How does a small protein hold on to an exposed strand edge and an irregular patch of loops at the same time? The strand offers backbone hydrogen bonds in a fixed geometry, while the loops mix greasy side chains with charged ones that are costly to take out of water. That was the problem posed by this site on butyrophilin subfamily 1 member A1-like, from the cichlid fishes of Pseudocrenilabrinae.

The target sequence, possibly a single domain of the protein, was: MGDDVVLPCQLKLAVDANSETVNWIKPGADPDVVHLHKDGRLVFENQNPSYHFRTRVFVDELIKGNVSLKIFKVKLSDEGTYRCSIPWIPEEASIVLNVASASTPVIKVMSNDSSRVVLQCESVGWYPEPELLWLDGEGNLLSAGPTETLKGPDDLYTVSSRVTVEKRHSNNITCRVQQRNTNQSRETHIHVP

The starting design, a minibinder of 63 residues, was: MKIRVKIKSPGYASPEPIAILEEMYLLVKELGKDNPELKEILKKEFSKTAKKLLGPAEEQEVQ

The two are predicted to dock like this:
């Protein structure tokens, strides 16, 4: 969502890092330099262009050995592993930044007759790919058709599924979209008269 | 959007190595200030000593 993030890196040695070279890299990127602090300033020449004007160190904290990096307006492409280091000081941190997105699903009634109802659940804007579950009023998993998954041009996933429910069995239906790896879940409920 | 940050860094076994390394750092800066060749030698010895005193890496999750 374009929020800012701080990648923490605090040296155990309480040295003045402003007078040192502080190197932030993202292995695998080309160039791999995210932020290079040298001679009291950001060195721009080899910085990966996707980070231009979006990174800062905390100048007042450098004298205490706090070399943490702030990234502004975080993008999905910022996800990955970062390393902070000072060349001759063998303290190194490896920081994993994970970015995830979730949204509340929407249920639509596709057909409704005297004994059955067909519901469709759709949820847009997920990253990484979520799973979709249908639950009855007691929390039991309902059998449904296959989940349709579509990856959009923005790399966000849209999931949808249809379920047919017999009205005599349950009137309260829940669509839950979730990501177990990120511990994110969103639900929408519907009551079928 | 949810952002998760995990850190993996080495730790020191006790506070005494930290104080020693901080003193050695200051000495490298002072003794090497007018002698770049000596400064590089001292930096290499500092790096070697600090590596020996670092404990195993610890993983922490922040936020």
């Amino acid at each position: 969502m374009g929020d800012d993030v701080v990648l923490p890196c605090q040296l155990k040695l309480a040295v003045d890092a402003n007078s040192e070279t502080v190197n932030w890299i993202k292995p695998g990127a080309d160039p791999d330099v995210v932020h290079l602090h040298k001679d009291g300033r950001l060195v721009f020449e080899n910085q990966n262009p996707s980070y231009h004007f979006r990174t800062r160190v905390f100048v007042d904290e450098l004298i205490k050995g706090n070399v943490s990096l702030k990234i502004f307006k975080v993008k999905l492409s910022d996800e990955g592993t970062y390393r902070c280091s000072i060349p001759w000081i063998p303290e190194e941190a490896s920081i994993v930044l994970n970015v995830a997105s979730a949204s509340t699903p929407v249920i639509k009634v596709m057909s409704n007759d005297s004994s059955r109802v067909v519901l469709q659940c759709e949820s847009v804007g997920w990253y990484p790919e979520p799973e979709l579950l249908w639950l009855d009023g007691e929390g039991n998993l309902l059998s449904a058709g296959p989940t349709e998954t579509l990856k959009g041009p923005d790399d966000l996933y849209t999931v949808s599924s249809r379920v047919t429910v017999e009205k005599r069995h349950s009137n309260n239906i829940t669509c839950r979209v979730q990501q177990r790896n990120t511990n994110q879940s969103r639900e929408t409920h519907i009551h079928v008269p | 959007m949810k952002i998760r940050v995990k850190i993996k860094s080495p730790g020191y076994a006790s506070p005494e190595p930290i104080a020693i390394l901080e003193e050695m750092y200051l000495l490298v800066k002072e003794l090497g200030k007018d002698n770049p060749e000596l400064k590089e030698i001292l930096k290499k010895e500092f790096s070697k000593t600090a590596k020996k005193l670092l404990g195993p890496a610890e993983e922490q999750e922040v936020q």

All structures and binding effects here were predicted by computation, and none was measured in an experiment.

In the starting model, the binder's first strand paired with the target's backbone from Ser94 to Ala100, and its two helices lay against the target loops bearing Leu13 and Trp88. Each trial made replacements in the best design so far, which I will call the reference, and was judged against it.

The first trial combined M1F and I7F. The binder's Met1, at the tip of the chain, had touched the target's Met1 and Val99, while Ile7, in the first strand, lay against target Pro8 and Ile95. The variant ranked lower. It could not be placed reliably on the target, so crowding by the added rings was only a possibility.

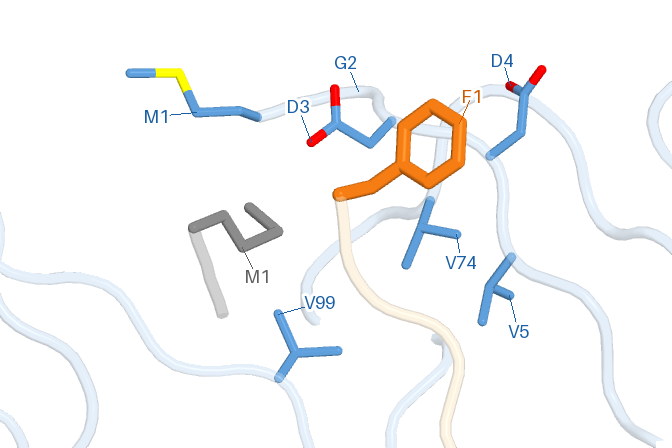
M1F, with the variant laid onto the earlier design's pose, showing the old side chain in gray, the new in orange, and target residues including Met1, Val74 and Val99 in blue. Each close-up shows one of several predicted models, with close polar atoms joined by dashes; the text follows the consensus of the predictions, so the two can differ.

Trial 2 made R4L, V5G, P10G and Y25N. In the binder's strand, Arg4 had hydrogen-bonded to the backbone of target Asn98 and Asn181, Val5 met Leu7, Pro8 and Ile95, and Pro10 only grazed the surface. Tyr25, on the first helix, nestled among target Val15, Glu20, Trp88 and Ile89, hydrogen-bonding to Glu20. Predicted affinity fell sharply. No dependable complex emerged, though glycines might have loosened the strand, and asparagine could hardly cover the surface that a tyrosine did.

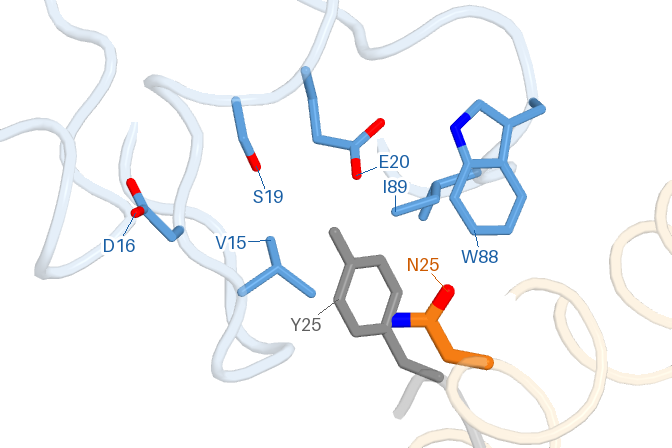
Y25N beside target Val15, Glu20, Trp88 and Ile89.

Trial 3 paired R4E, at that same strand position, with K29P in the first helix, where the binder's lysine had formed a hydrogen bond to target Ser19 and a salt bridge to Glu20. This was computed to be strongly unfavorable, and the binding geometry was uncertain. Proline cannot make that salt bridge and tends to disturb helices, but the charge reversal may have mattered too.

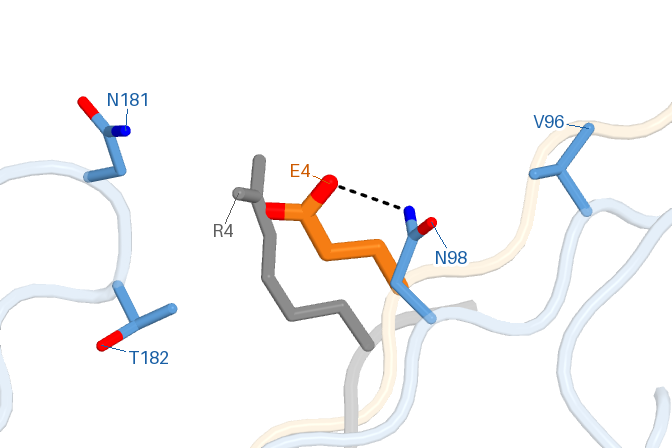
R4E near target Val96, Asn98, Asn181 and Thr182.

In trial 4 came P10L, Y25Q, K29E and L54F. Binder Pro10 had sat at the fringe of the interface, Tyr25 and Lys29 both engaged target Glu20, and the loop residue Leu54 rested on target Pro90. The design ranked far lower, without a trustworthy pose. One plausible cost was bringing a negative charge toward Glu20 where a positive one had been.

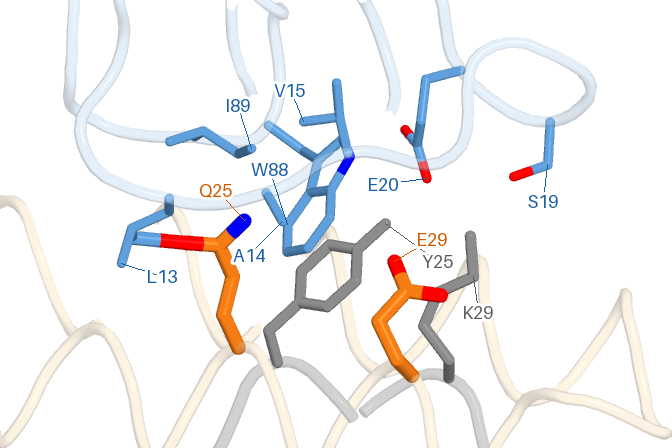
Y25Q and K29E with target Ser19, Glu20, Trp88 and Ile89.

Trial 5 introduced K8L, S9K, F46M and K51L. The binder's Lys8 had paired through its backbone with target Ser94, and Ser9 touched Ala93. On the second helix, Phe46 contacted target Leu13, Trp88 and Ile89, and Lys51 leaned on Pro90. Predicted affinity was much lower. Losing the aromatic ring between the target's loops may have hurt, but the modelled arrangement was too uncertain to say.

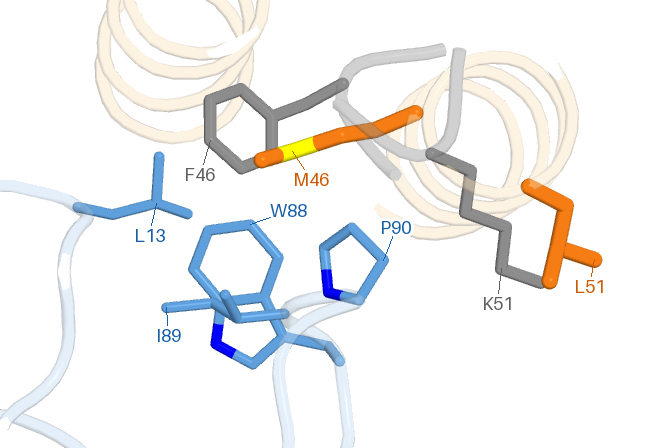
F46M and K51L facing target Leu13, Trp88, Ile89 and Pro90.

Trial 6 made I3N and Y12R. Binder Ile3 had reached from the strand to the target's Val5 and Val74, and Tyr12, in a loop, lay along target Lys12. Predicted affinity fell. The new contacts could not be established, although an amide between valines and an arginine beside a lysine both seemed poor matches.

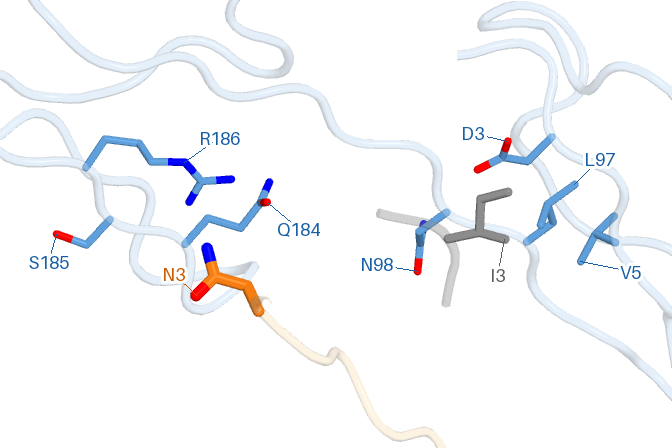
I3N, laid onto the earlier design's pose, near target Asp3, Val5 and Leu97.

Trial 7 joined K6M to I7F. The backbone of binder Lys6 had paired with target Val96, and Ile7 touched Pro8 and Ile95. The pair was computed to be very unfavorable and gave no clear placement. Both variants carrying Phe7 had now lost, which cast suspicion on the ring without isolating it. The starting design was still the reference.

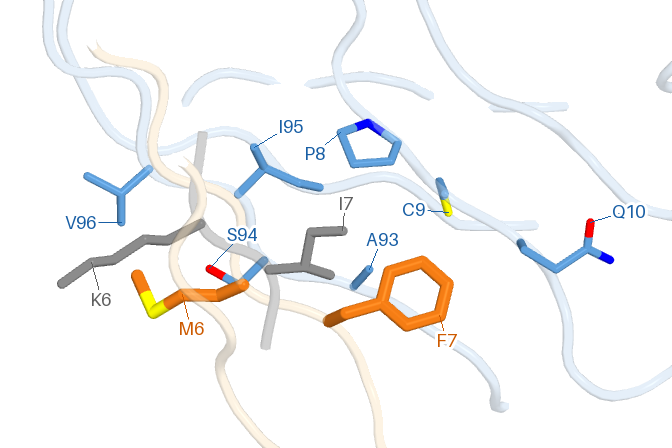
I7F and K6M alongside target Pro8, Ile95 and Val96.

Trial 8 rewrote the start of the binder with M1L, K2I, I3F and R4M. Met1 had touched target Met1 and Val99, and Lys2 had bonded to the backbone of target Ala100 and Thr182 while lying against Gln184. Ile3 met target Val5 and Val74, and Arg4 bonded to Asn98 and Asn181. Predicted affinity rose greatly, and this became the reference.

The binder's new Phe3 kept the valine contacts and also reached target Asp3, Leu97 and Val99. Ile2 retained the backbone pairing and lay against target Ala100, Ser101 and Gln184. Leu1 touched target Val99 and hydrogen-bonded through its backbone to Asp3, while Met4 stayed paired with Asn98 and touched Thr182. Fuller nonpolar packing around an intact strand was the likely benefit, though this trial alone could not apportion it.

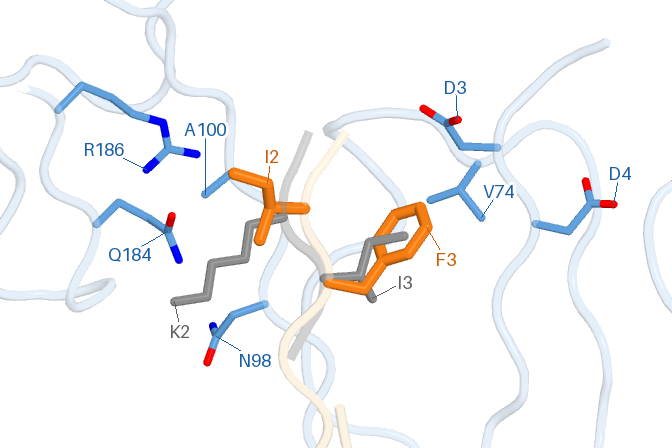
I3F and K2I among target Asp3, Val74, Ala100 and Gln184.

Trial 9 turned to the helices with E22K and K43F. Binder Glu22 had touched target Leu13 and hydrogen-bonded to the backbone of Ala14, and Lys43 lay on target Trp88. The variant ranked far lower. Lys22 touched target Val15 and lacked the hydrogen bond. Phe43 still met Trp88, but that target residue traded its contacts with binder Tyr25 and Val28 for Glu40, Lys44 and Ser47, suggesting that the helices had shifted to a poorer fit.

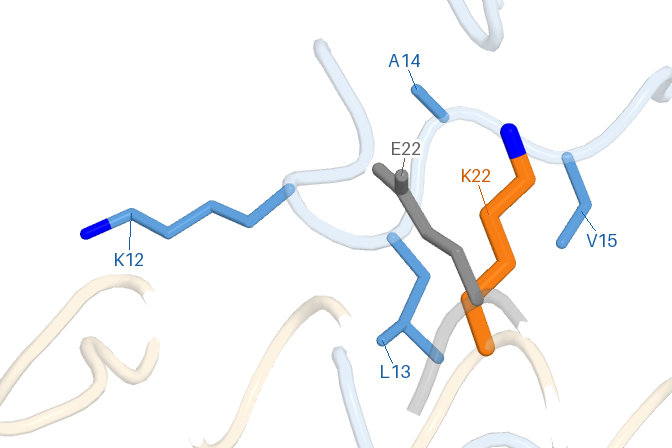
E22K beside target Lys12, Leu13, Ala14 and Val15.

Trial 10 made F3K and K43E, where the binder's Phe3 had occupied the valine-rich patch and Lys43 had lain against target Trp88. Predicted affinity fell steeply, and no pose could be trusted. Putting a charge among nonpolar side chains was a likely penalty, and glutamate may also have suited the tryptophan ring less well than lysine.

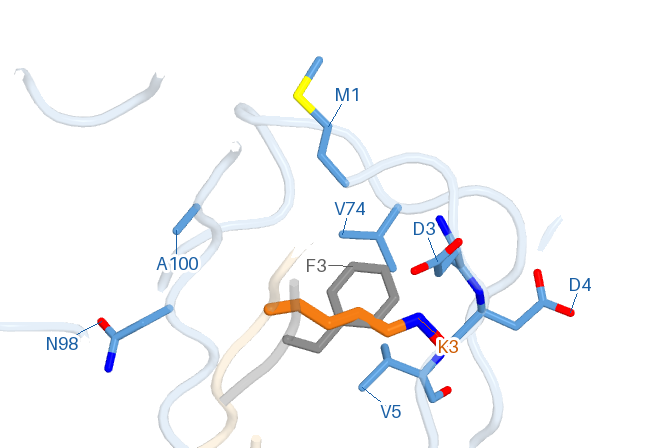
F3K near target Asp3, Val5 and Val74.

Trial 11, with L1M and M4R, restored two original residues. Binder Leu1 had contacted target Asp3 and Val99, and Met4 had paired with Asn98 and touched Thr182. The design ranked higher and took over as the reference. Met1 now lay against target Val74, Leu76 and Val99, perhaps helped by its flexibility, while Arg4 kept the backbone pairing. Since this design differed from the start only by K2I and I3F, that pair was enough to account for the predicted gain so far.

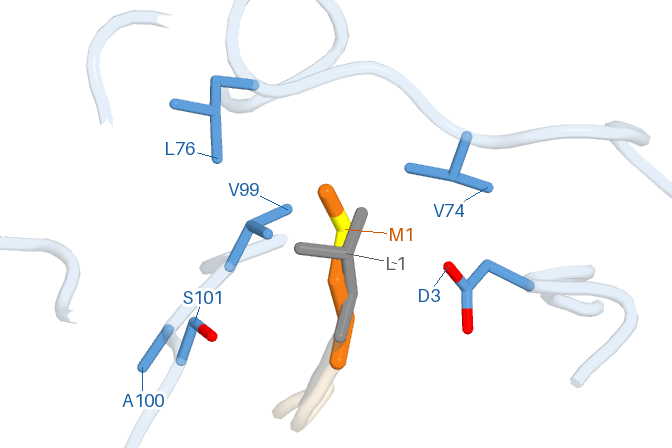
L1M with target Val74, Leu76 and Val99.

Trial 12 combined E22S and L54Q. The binder's Glu22 had engaged target Leu13 and the Ala14 backbone, and Leu54 had rested on target Pro90. The change was computed to be favorable, and both replacements were carried forward. Ser22 kept the hydrogen bond while sitting against Ala14, and Gln54 bonded to the backbone of Pro90. Elsewhere, binder Ile18 reached target Leu13, Glu58 formed a salt bridge with Lys12, and Met1 bonded to Asp3, although binder Val5 and Val62 left target Pro8. Neutral polar groups probably suited the exposed loop backbone, but neither replacement was tested alone.

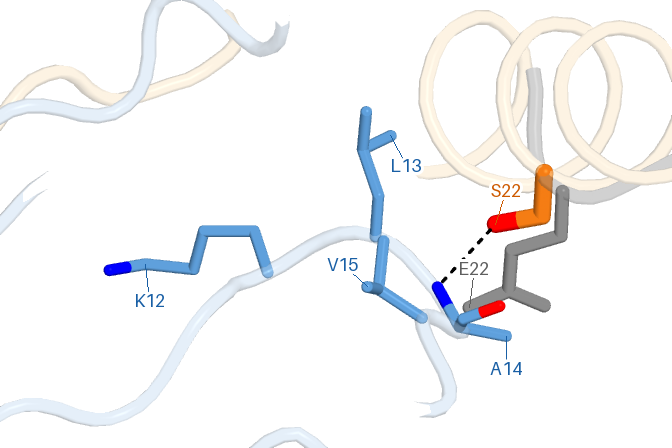
E22S next to target Leu13, Ala14 and Val15.

Trial 13 brought M1K, V5T, S9Y and I18L. Binder Met1 had by now settled against target Asp3, Val74, Lys75 and Val99. The binder's Val5 touched target Leu7, Ser9 touched Ala93, and Ile18, on the first helix, met Lys12 and Leu13. Predicted affinity was far lower, with the pose left unresolved. Added polarity at nonpolar contacts or the bulk of tyrosine could have been responsible.

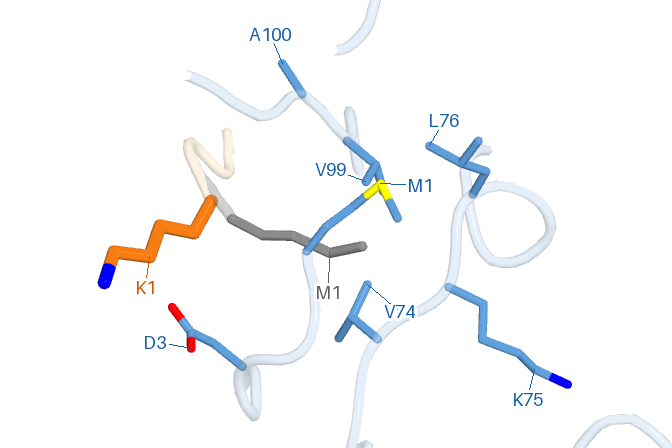
M1K among target Asp3, Val74, Lys75 and Val99.

Trial 14 made M1A and F3L, at binder positions that had shared target Asp3, Val74 and Val99. It ranked far below the reference. Ala1 touched only the target's Met1, and Leu3 kept the valines but no longer reached Asp3 or Leu97. Both new side chains were nonpolar, so the likely shortcoming was too little volume to cover the patch.

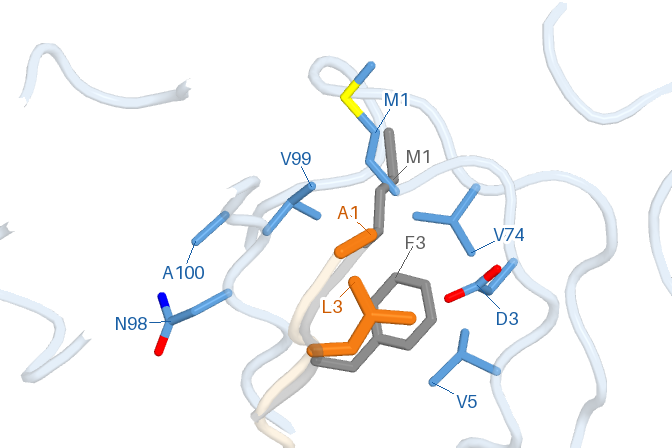
F3L and M1A with target Met1, Val5, Val74 and Val99.

Trial 15 introduced I2N, F3I, P10K and S47E. Binder Ile2 had lain against target Ala100, Ser101 and Gln184, Phe3 covered the valine patch, Pro10 touched Glu91, and Ser47 skimmed Trp88 and Pro90. The combination was computed to be highly unfavorable. Asn2 kept its backbone pairing but rested only on Gln184, and Ile3 reached just target Val5 and Val74. Glu47 remained peripheral. Lys10 gained a backbone hydrogen bond with target Glu92, apparently too little to offset the thinner packing.

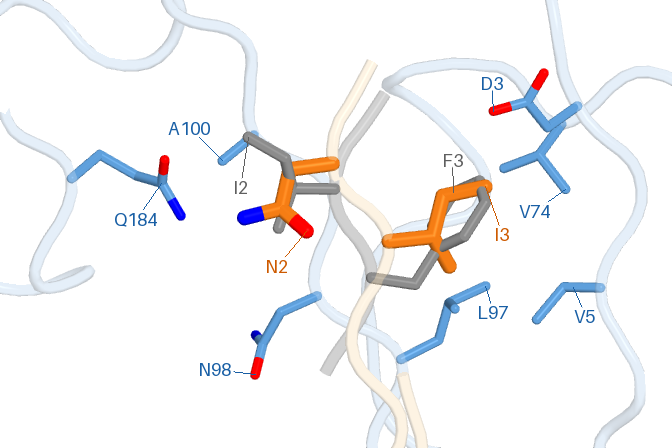
F3I and I2N near target Val5, Val74, Ala100 and Gln184.

Trial 16 paired I2K with F46Y. The binder's Ile2 had contacted target Ala100, Ser101 and Gln184, and Phe46 sat among Leu13, Trp88 and Ile89. Predicted affinity fell a long way. Lys2 retained only its backbone pairing, while Tyr46 kept its neighbors and added target Pro90. Binder Met1 lost target Val74 and Lys75, and Leu21 lost Leu13. Poorer packing at the start of the strand was a reasonable explanation, though a hydroxyl in nonpolar surroundings could also have been costly.

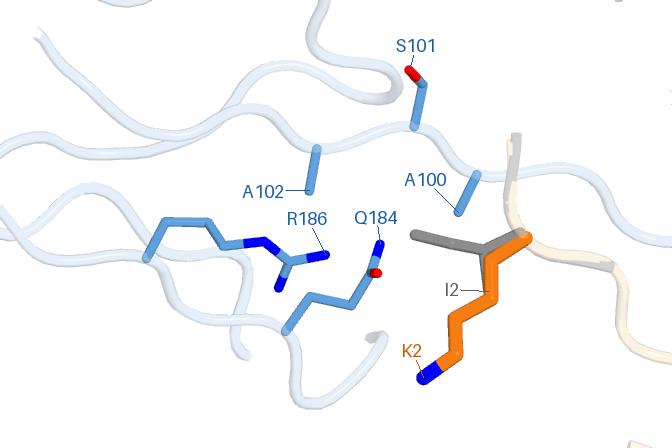
I2K beside target Ala100, Ser101 and Gln184.

Trial 17 made L21Y, K29R, K43F and A50S across the binder's helices. Leu21 had touched target Leu13, Lys29 engaged Ser19, Glu20 and Trp88, Lys43 also met Trp88, and Ala50 sat against Pro90. The variant ranked much lower, and there were no reliable contacts to explain why.

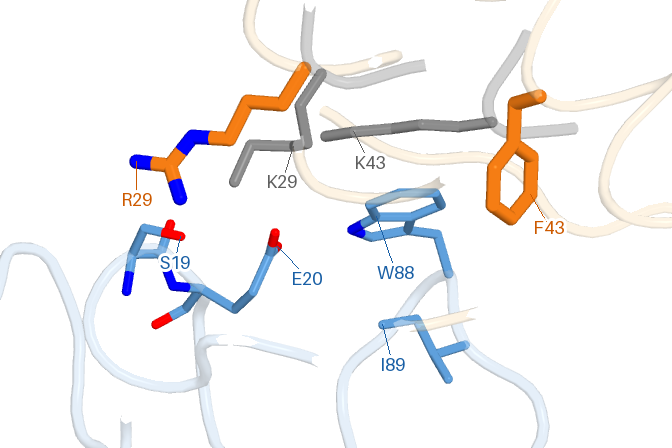
K29R and K43F, laid onto the earlier design's pose, with target Ser19, Glu20, Trp88 and Ile89.

The best design overall was therefore the one from trial 12. It carried K2I, I3F, E22S and L54Q, ranked far higher than the start, and had a confidently predicted interface.

Its sequence was: MIFRVKIKSPGYASPEPIAILSEMYLLVKELGKDNPELKEILKKEFSKTAKKLQGPAEEQEVQ

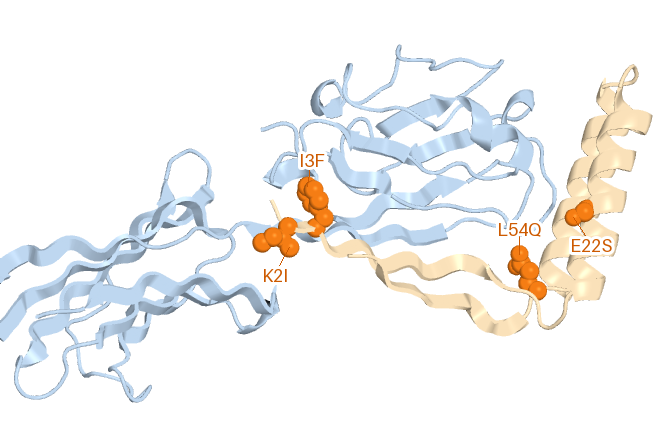
The whole final complex, with the target in pale blue, the binder in pale orange, and side chains that differ from the start as orange spheres.

So what did this target want? The predictions favored a binder strand whose positions 2, 4, 6 and 8 paired with the target's backbone at Ala100, Asn98, Val96 and Ser94. They favored substantial nonpolar side chains at its beginning, most clearly Ile2 and Phe3 together, with the ring spanning target Val5, Val74, Leu97 and Val99 and binder Met1 alongside. Over the loops, the preferred design kept aromatic Tyr25 and Phe46 against target Trp88 and Ile89, Lys43 on Trp88, and a positive Lys29 opposite Glu20. Its neutral, polar Ser22 and Gln54 bonded to the target's backbone at Ala14 and Pro90.

The predictions disfavored variants with smaller or charged residues at binder position 3, polar ones at position 2, a ring at position 7, or replacements of Tyr25, Lys29, Lys43 or Phe46. Because those replacements always came with others, each was a warning about a combination more than a verdict on a single side chain.